Researcher: The target is an ArpU-family phage transcriptional regulator from Ligilactobacillus, possibly just one domain of it: MTQSMTTPLKDIQQINYSIEGVAELSLFQDIDQKKTADNVRQFFKSDFPRIRRMALASADLHSPVSSDMPKSDVVGNTNENGLVKRIWANSCLDSINYALKACDQQSQIIIESEYIKNMARWQIANYLHIEHSQYHRAQRVAYNQFADTFEVQSYGEDLHVYENGSLPGNLGVSDEPNLN

The starting minibinder is: SIEMEIRSGFSRERKYRLLGNLLQASLEEIEELEKIYLRMARKKGNPALEEAFKEVFEEAKEAVEAQ

Predicted starting complex, target first:
Amino acid sequence: MTQSMTTPLKDIQQINYSIEGVAELSLFQDIDQKKTADNVRQFFKSDFPRIRRMALASADLHSPVSSDMPKSDVVGNTNENGLVKRIWANSCLDSINYALKACDQQSQIIIESEYIKNMARWQIANYLHIEHSQYHRAQRVAYNQFADTFEVQSYGEDLHVYENGSLPGNLGVSDEPNLN
Amino acid sequence: SIEMEIRSGFSRERKYRLLGNLLQASLEEIEELEKIYLRMARKKGNPALEEAFKEVFEEAKEAVEAQ
Repeated sequence: MTQSMTTPLKDIQQINYSIEGVAELSLFQDIDQKKTADNVRQFFKSDFPRIRRMALASADLHSPVSSDMPKSDVVGNTNENGLVKRIWANSCLDSINYALKACDQQSQIIIESEYIKNMARWQIANYLHIEHSQYHRAQRVAYNQFADTFEVQSYGEDLHVYENGSLPGNLGVSDEPNLN
Repeated sequence: SIEMEIRSGFSRERKYRLLGNLLQASLEEIEELEKIYLRMARKKGNPALEEAFKEVFEEAKEAVEAQ
């Protein structure tokens, strides 16, 4: 007790979160919450509708999706690619659903209302008793919670943006199923 | 096992749902999906996940062949 064992204890006193038992939340402290929320927004605007269409549209059909056969990489397997894409899309939907269920109730309602029910933001804010001027803050919280839970439920798909130049993995076309 | 579920992040519930979907597919389709899932696990650098995926796809192939 004769000496301070911690380096800059006074700098740590600026941590505003209720997470008092974890002084080294480097993962949380390194995250750019605004850019992370932007990634989540883009995921729900772009990838999610495509995933839904693939999971739902091919469930009842084994016939060709298109007469022109847009598959260019693998010749001769067009109908099997439709079912493969459906099964993959269902796994992605499972990841999304489990990630949403792991968010707090307000965050789950915000995301589901915006992207599944297509409700206007003012309707959602009224339902949740959130002042309209504060809705964007609640939305950012919801998106950041989803990024946290989705990384777990998606087997490591990382939507976070890190402040020290660490970015989510390249989500290009490399290893994902061909979804053309 | 519970230890593999924790290390891989691939729960027993998620395994059974994937297996149920795979039983609707042909053996060739299951093998194509296996390549996709194993590549994903390898890209993420998660050997426990890779092993868990190998197990579920082997179970699916055996079940489909038994039909």

Modeller: Every structure and binding change here is predicted by a model, not measured.

Researcher: The first round puts tryptophan in place of the binder's Phe10, a loop residue against the target's Tyr155, and arginine in place of Lys54, which has no steady contact. Is affinity enhanced?

Modeller: Yes, greatly, in the prediction, and this becomes the template. Trp10 still meets Tyr155, the pose shifts, and binder Gly9 gains a backbone hydrogen bond to target Val152. The larger ring may seat the loop better, though neither substitution is isolated.

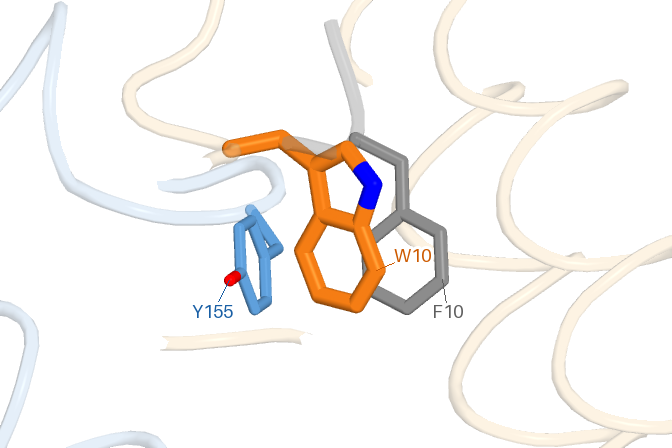
Tryptophan in place of Phe10 beside Tyr155, with the old side chain gray, the new orange and target residues blue. Here and below, any dashes link polar atoms that lie close in one sampled model; only those that persist from model to model count as bonds in the text.

Researcher: What is the impact of phenylalanine in place of Met40, methionine in place of Phe53 and lysine in place of Arg39? Met40 touches the target's Trp88, Tyr155 and Gly156, Phe53 touches Tyr155, and Arg39 has no steady partner.

Modeller: Strongly negative, most likely. Phe40 misses Gly156, Met53 still reaches Tyr155, and the Gly9 bond disappears. A rigid ring may fit poorly at 40, or Tyr155 may prefer an aromatic neighbor at 53.

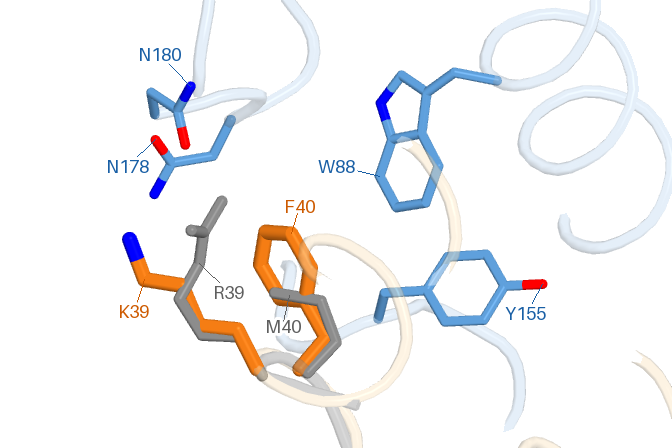
Phenylalanine in place of Met40 and lysine in place of Arg39, with target Trp88 and Tyr155.

Researcher: Does histidine in place of Arg14, with arginine in place of Gln24, impair binding? Arg14 hydrogen-bonds to the target's Ser91, Ser95, Gln153 and Tyr155, while Gln24 grazes Leu83.

Modeller: Yes, predicted binding is badly impaired, and no reliable pose emerges. Histidine probably cannot span that network, though Arg24 may share the blame.

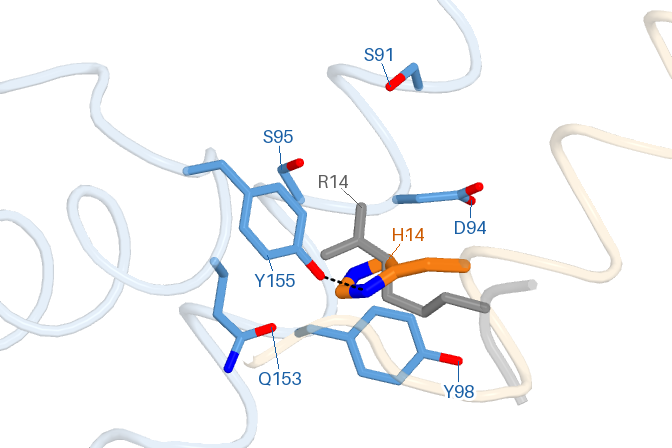
Histidine in place of Arg14, with target Ser91, Ser95, Gln153 and Tyr155.

Researcher: What is the net effect of lysine in place of Glu13 and serine in place of Glu29? Glu13 hydrogen-bonds to target Tyr98; Glu29 bonds to His62 and lies against Asn81, Leu83 and Val84.

Modeller: A net loss in predicted binding. Lys13 only brushes Tyr98, and Ser29 trades its packing for a hydrogen bond to Glu80. Serine may be too short to cover that patch.

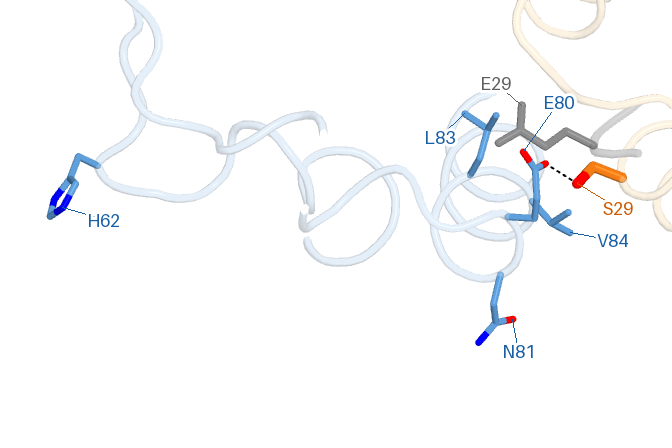
Serine in place of Glu29, with target His62, Glu80, Leu83 and Val84.

Researcher: Would you keep or drop valine in place of Arg17, which salt-bridges to target Asp94, with lysine in place of Ala66, which has no steady contact?

Modeller: Drop it; predicted binding suffers greatly, and the model cannot place the binder with confidence. Valine cannot pair with Asp94, the likeliest cause.

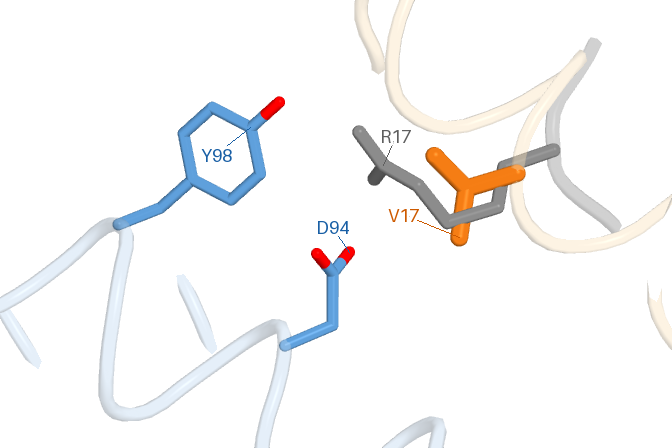
Valine in place of Arg17, with target Asp94 and Tyr98.

Researcher: Does alanine in place of Met40, with valine in place of Glu5, enhance affinity? Met40 sits against Trp88, Tyr155 and Gly156, and Glu5 has no regular partner.

Modeller: Yes, predicted affinity is enhanced, giving a new template. Ala40 retains only Tyr155, while binder Tyr37 gains packing against target Ser91. A small residue may let helix 3 settle closer, fitting the phenylalanine result, although Val5 could contribute without touching the target.

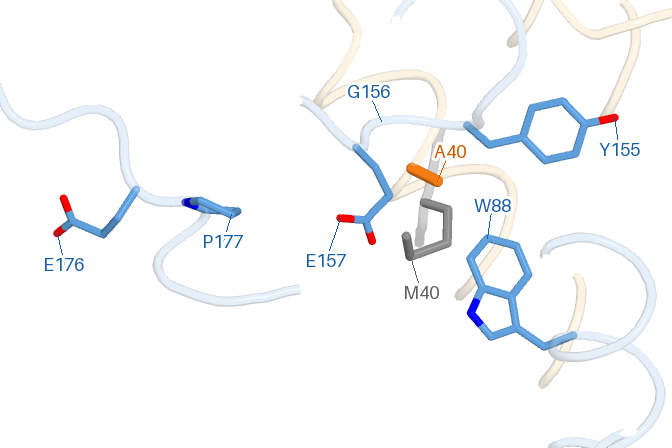
Alanine in place of Met40, with target Trp88, Tyr155 and Gly156.

Researcher: How would you describe lysine in place of Arg17, the partner of Asp94, with alanine in place of Leu33, which rests on the target's Val84 and Ile87?

Modeller: Very negative, most likely. Lys17 preserves the salt bridge, but Ala33 loses Ile87 and the pose moves. I suspect the lost hydrophobic contact.

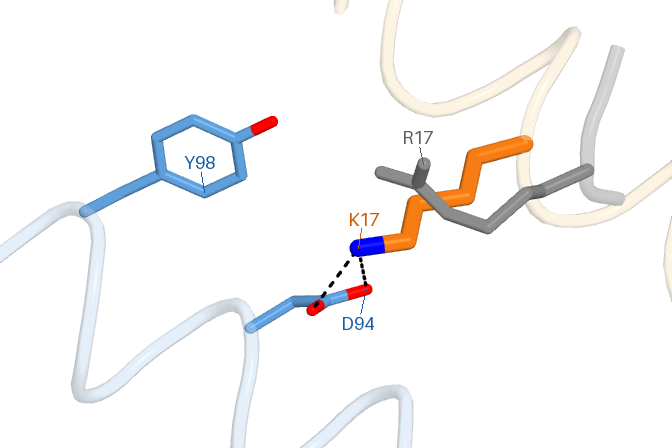
Lysine in place of Arg17, with target Asp94 and Tyr98.

Researcher: Does glycine in place of Leu22, with proline in place of Ala25, impair binding? Leu22 has no steady target contact, and Ala25, in a loop, skims Leu83.

Modeller: Yes, severely, in the prediction, with no trustworthy pose. The contacts don't explain it; glycine may loosen helix 2, or proline distort the following loop.

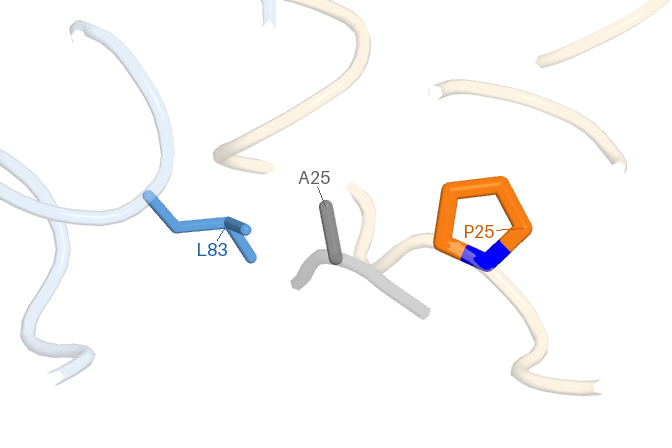
Proline in place of Ala25 beside target Leu83, overlaid on the template's pose.

Researcher: What is the net effect of asparagine in place of Glu29, arginine in place of Leu33 and glutamate in place of Lys44? Glu29 touches Glu80, Leu83 and Val84, Leu33 covers Val84 and Ile87, and Lys44 hydrogen-bonds to the target backbone at Glu151, Val152 and Ser154.

Modeller: A large predicted loss, leaving the placement uncertain. Arginine brings charge to a hydrophobic patch, and glutamate cannot donate hydrogen bonds to backbone carbonyls. Either could be enough.

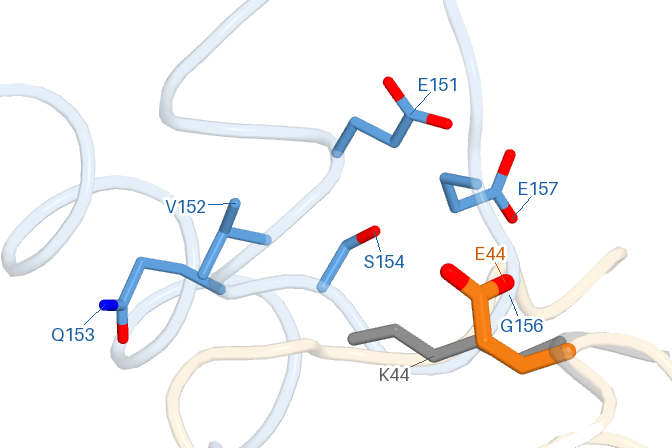
Glutamate in place of Lys44, overlaid on the template's pose, with target Glu151, Val152 and Ser154.

Researcher: Keep or drop glutamate in place of Asn21, which touches target Ile87, with arginine in place of Gln67, which has no steady contact?

Modeller: Either way; predicted binding hardly shifts, so the template stays. Glu21 still touches Ile87 and adds a hydrogen bond to Asn90, perhaps worth little in competition with water.

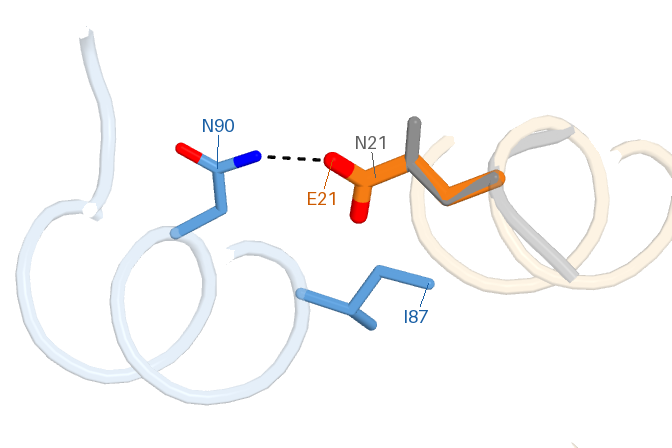
Glutamate in place of Asn21, with target Ile87 and Asn90.

Researcher: Is affinity enhanced by glutamine in place of Arg17, still paired with Asp94, and valine in place of Ile36, which leans on Trp88?

Modeller: No, predicted affinity is sharply diminished, without a dependable pose. Glutamine is polar but neutral, so this again suggests Asp94 needs a positive partner. The shorter Val36 may also cover Trp88 less well.

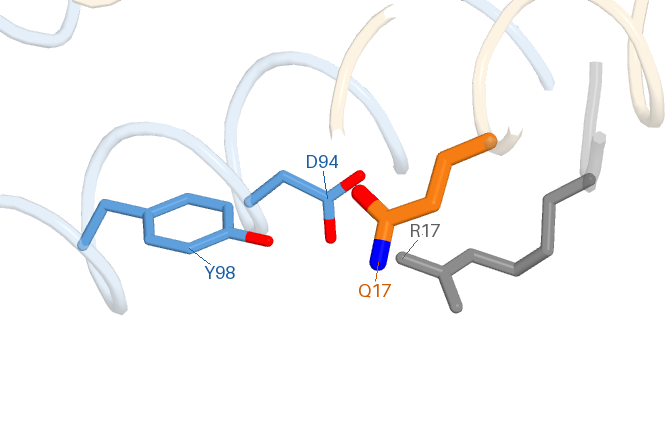
Glutamine in place of Arg17, with target Asp94 and Tyr98.

Researcher: What is the impact of glutamate in place of Arg14, lysine in place of Arg17 and threonine in place of Ser11? Arg14 holds its hydrogen-bond network, Arg17 pairs with Asp94, and Ser11 has no steady partner.

Modeller: Positive, most likely, and this becomes the template. The pose shifts: Glu14 hydrogen-bonds to Ser154 and Lys17 keeps the salt bridge. Binder Trp10 now hydrogen-bonds to Tyr155, and binder Lys43 pairs with Glu157, though the Gly9 and Glu13 bonds go. So Arg14 is replaceable, perhaps when new contacts compensate, as they may not with histidine. Lysine's acceptance here also points toward Ala33 as the earlier problem.

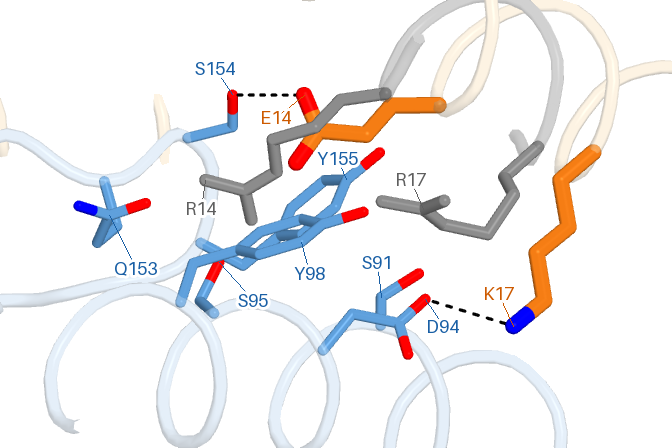
Glutamate in place of Arg14 and lysine in place of Arg17, with target Asp94, Ser154 and Tyr155.

Researcher: Does glutamine in place of Leu18, with asparagine in place of Glu29, impair binding? Leu18 lightly touches Ile87, and Glu29 lies on Leu83 and Val84.

Modeller: Yes, heavily, by prediction, and no convincing pose remains. Asparagine may be too short for that patch, or a polar residue at 18 may weaken the binder's own packing.

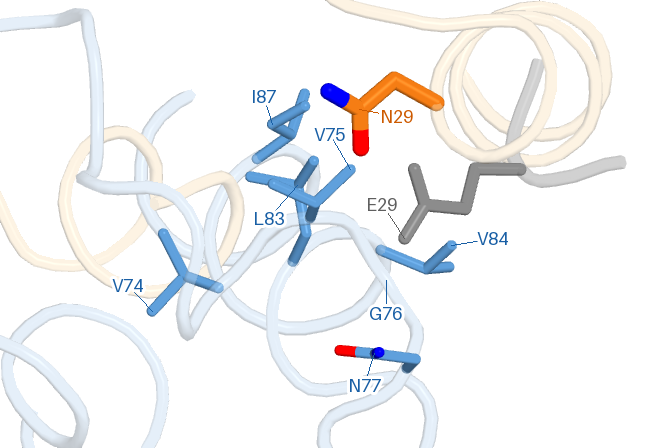
Asparagine in place of Glu29, overlaid on the template's pose, with target Leu83 and Val84.

Researcher: What is the net effect of arginine in place of Glu29 and valine in place of Leu33, which together cover Leu83, Val84 and Ile87?

Modeller: A large net loss in predicted binding, again with unreliable placement. Valine has less reach than leucine and suits helices less. Arginine is long, so length alone may not suffice at 29.

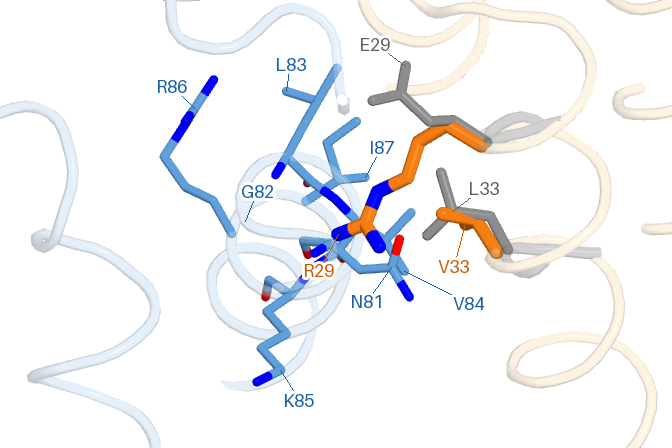
Arginine in place of Glu29 and valine in place of Leu33, overlaid on the template's pose, with target Leu83, Val84 and Ile87.

Researcher: Keep or drop aspartate in place of Glu29, lysine in place of Glu32 and tryptophan in place of Tyr37? Both glutamates touch Val84, and Tyr37 contacts Trp88 and Tyr155 while hydrogen-bonding to Ser91.

Modeller: Drop it; predicted binding suffers badly. The pose moves, Asp29 sits near the like-charged Glu80, Lys32 loses steady contact, and Trp37 keeps its aromatic neighbors but loses Ser91. Each could contribute.

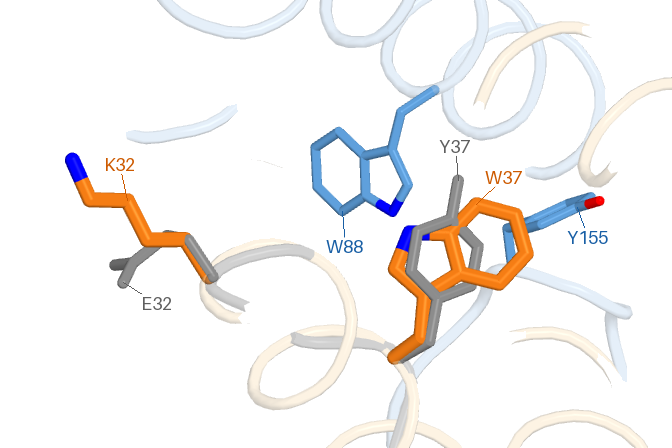
Tryptophan in place of Tyr37 and lysine in place of Glu32, with target Trp88 and Tyr155.

Researcher: Which design is best overall?

Modeller: The template from round twelve, predicted to bind far better than the start, with a confidently modelled interface. It carries Val5, Trp10, Thr11, Glu14, Lys17, Ala40 and Arg54: SIEMVIRSGWTREEKYKLLGNLLQASLEEIEELEKIYLRAARKKGNPALEEAFREVFEEAKEAVEAQ

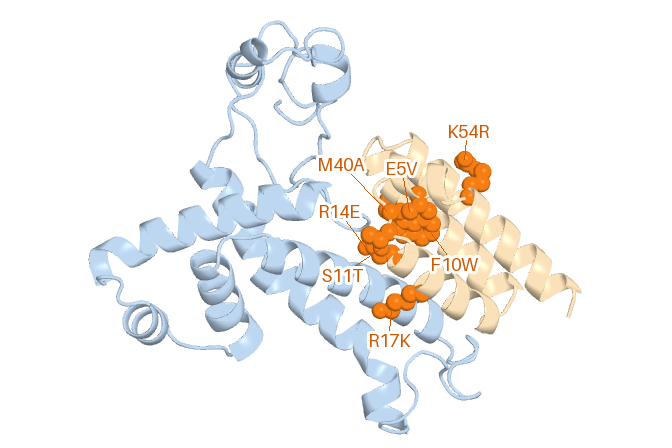
The final complex, with the target pale blue, the binder pale orange and side chains that differ from the start as orange spheres.

Researcher: What does this target want from a binder?

Modeller: The predictions favor leucine at 33 over the target's Val84 and Ile87, flanked by glutamates at 29 and 32. Around Trp88 and Tyr155, they favor aromatics at 10, 37 and 53, isoleucine at 36 and a small residue at 40, with Tyr37's hydroxyl reaching Ser91. They favor a positive charge at 17 for Asp94, and lysines at 43 and 44 for Glu157 and the nearby backbone. Position 14 accepts arginine or glutamate, in different poses.

They disfavor neutralizing 17, shrinking or charging 33, replacing Glu29, a ring at 40, and glycine or proline around the end of helix 2. Since substitutions always come in groups, each preference remains an inference.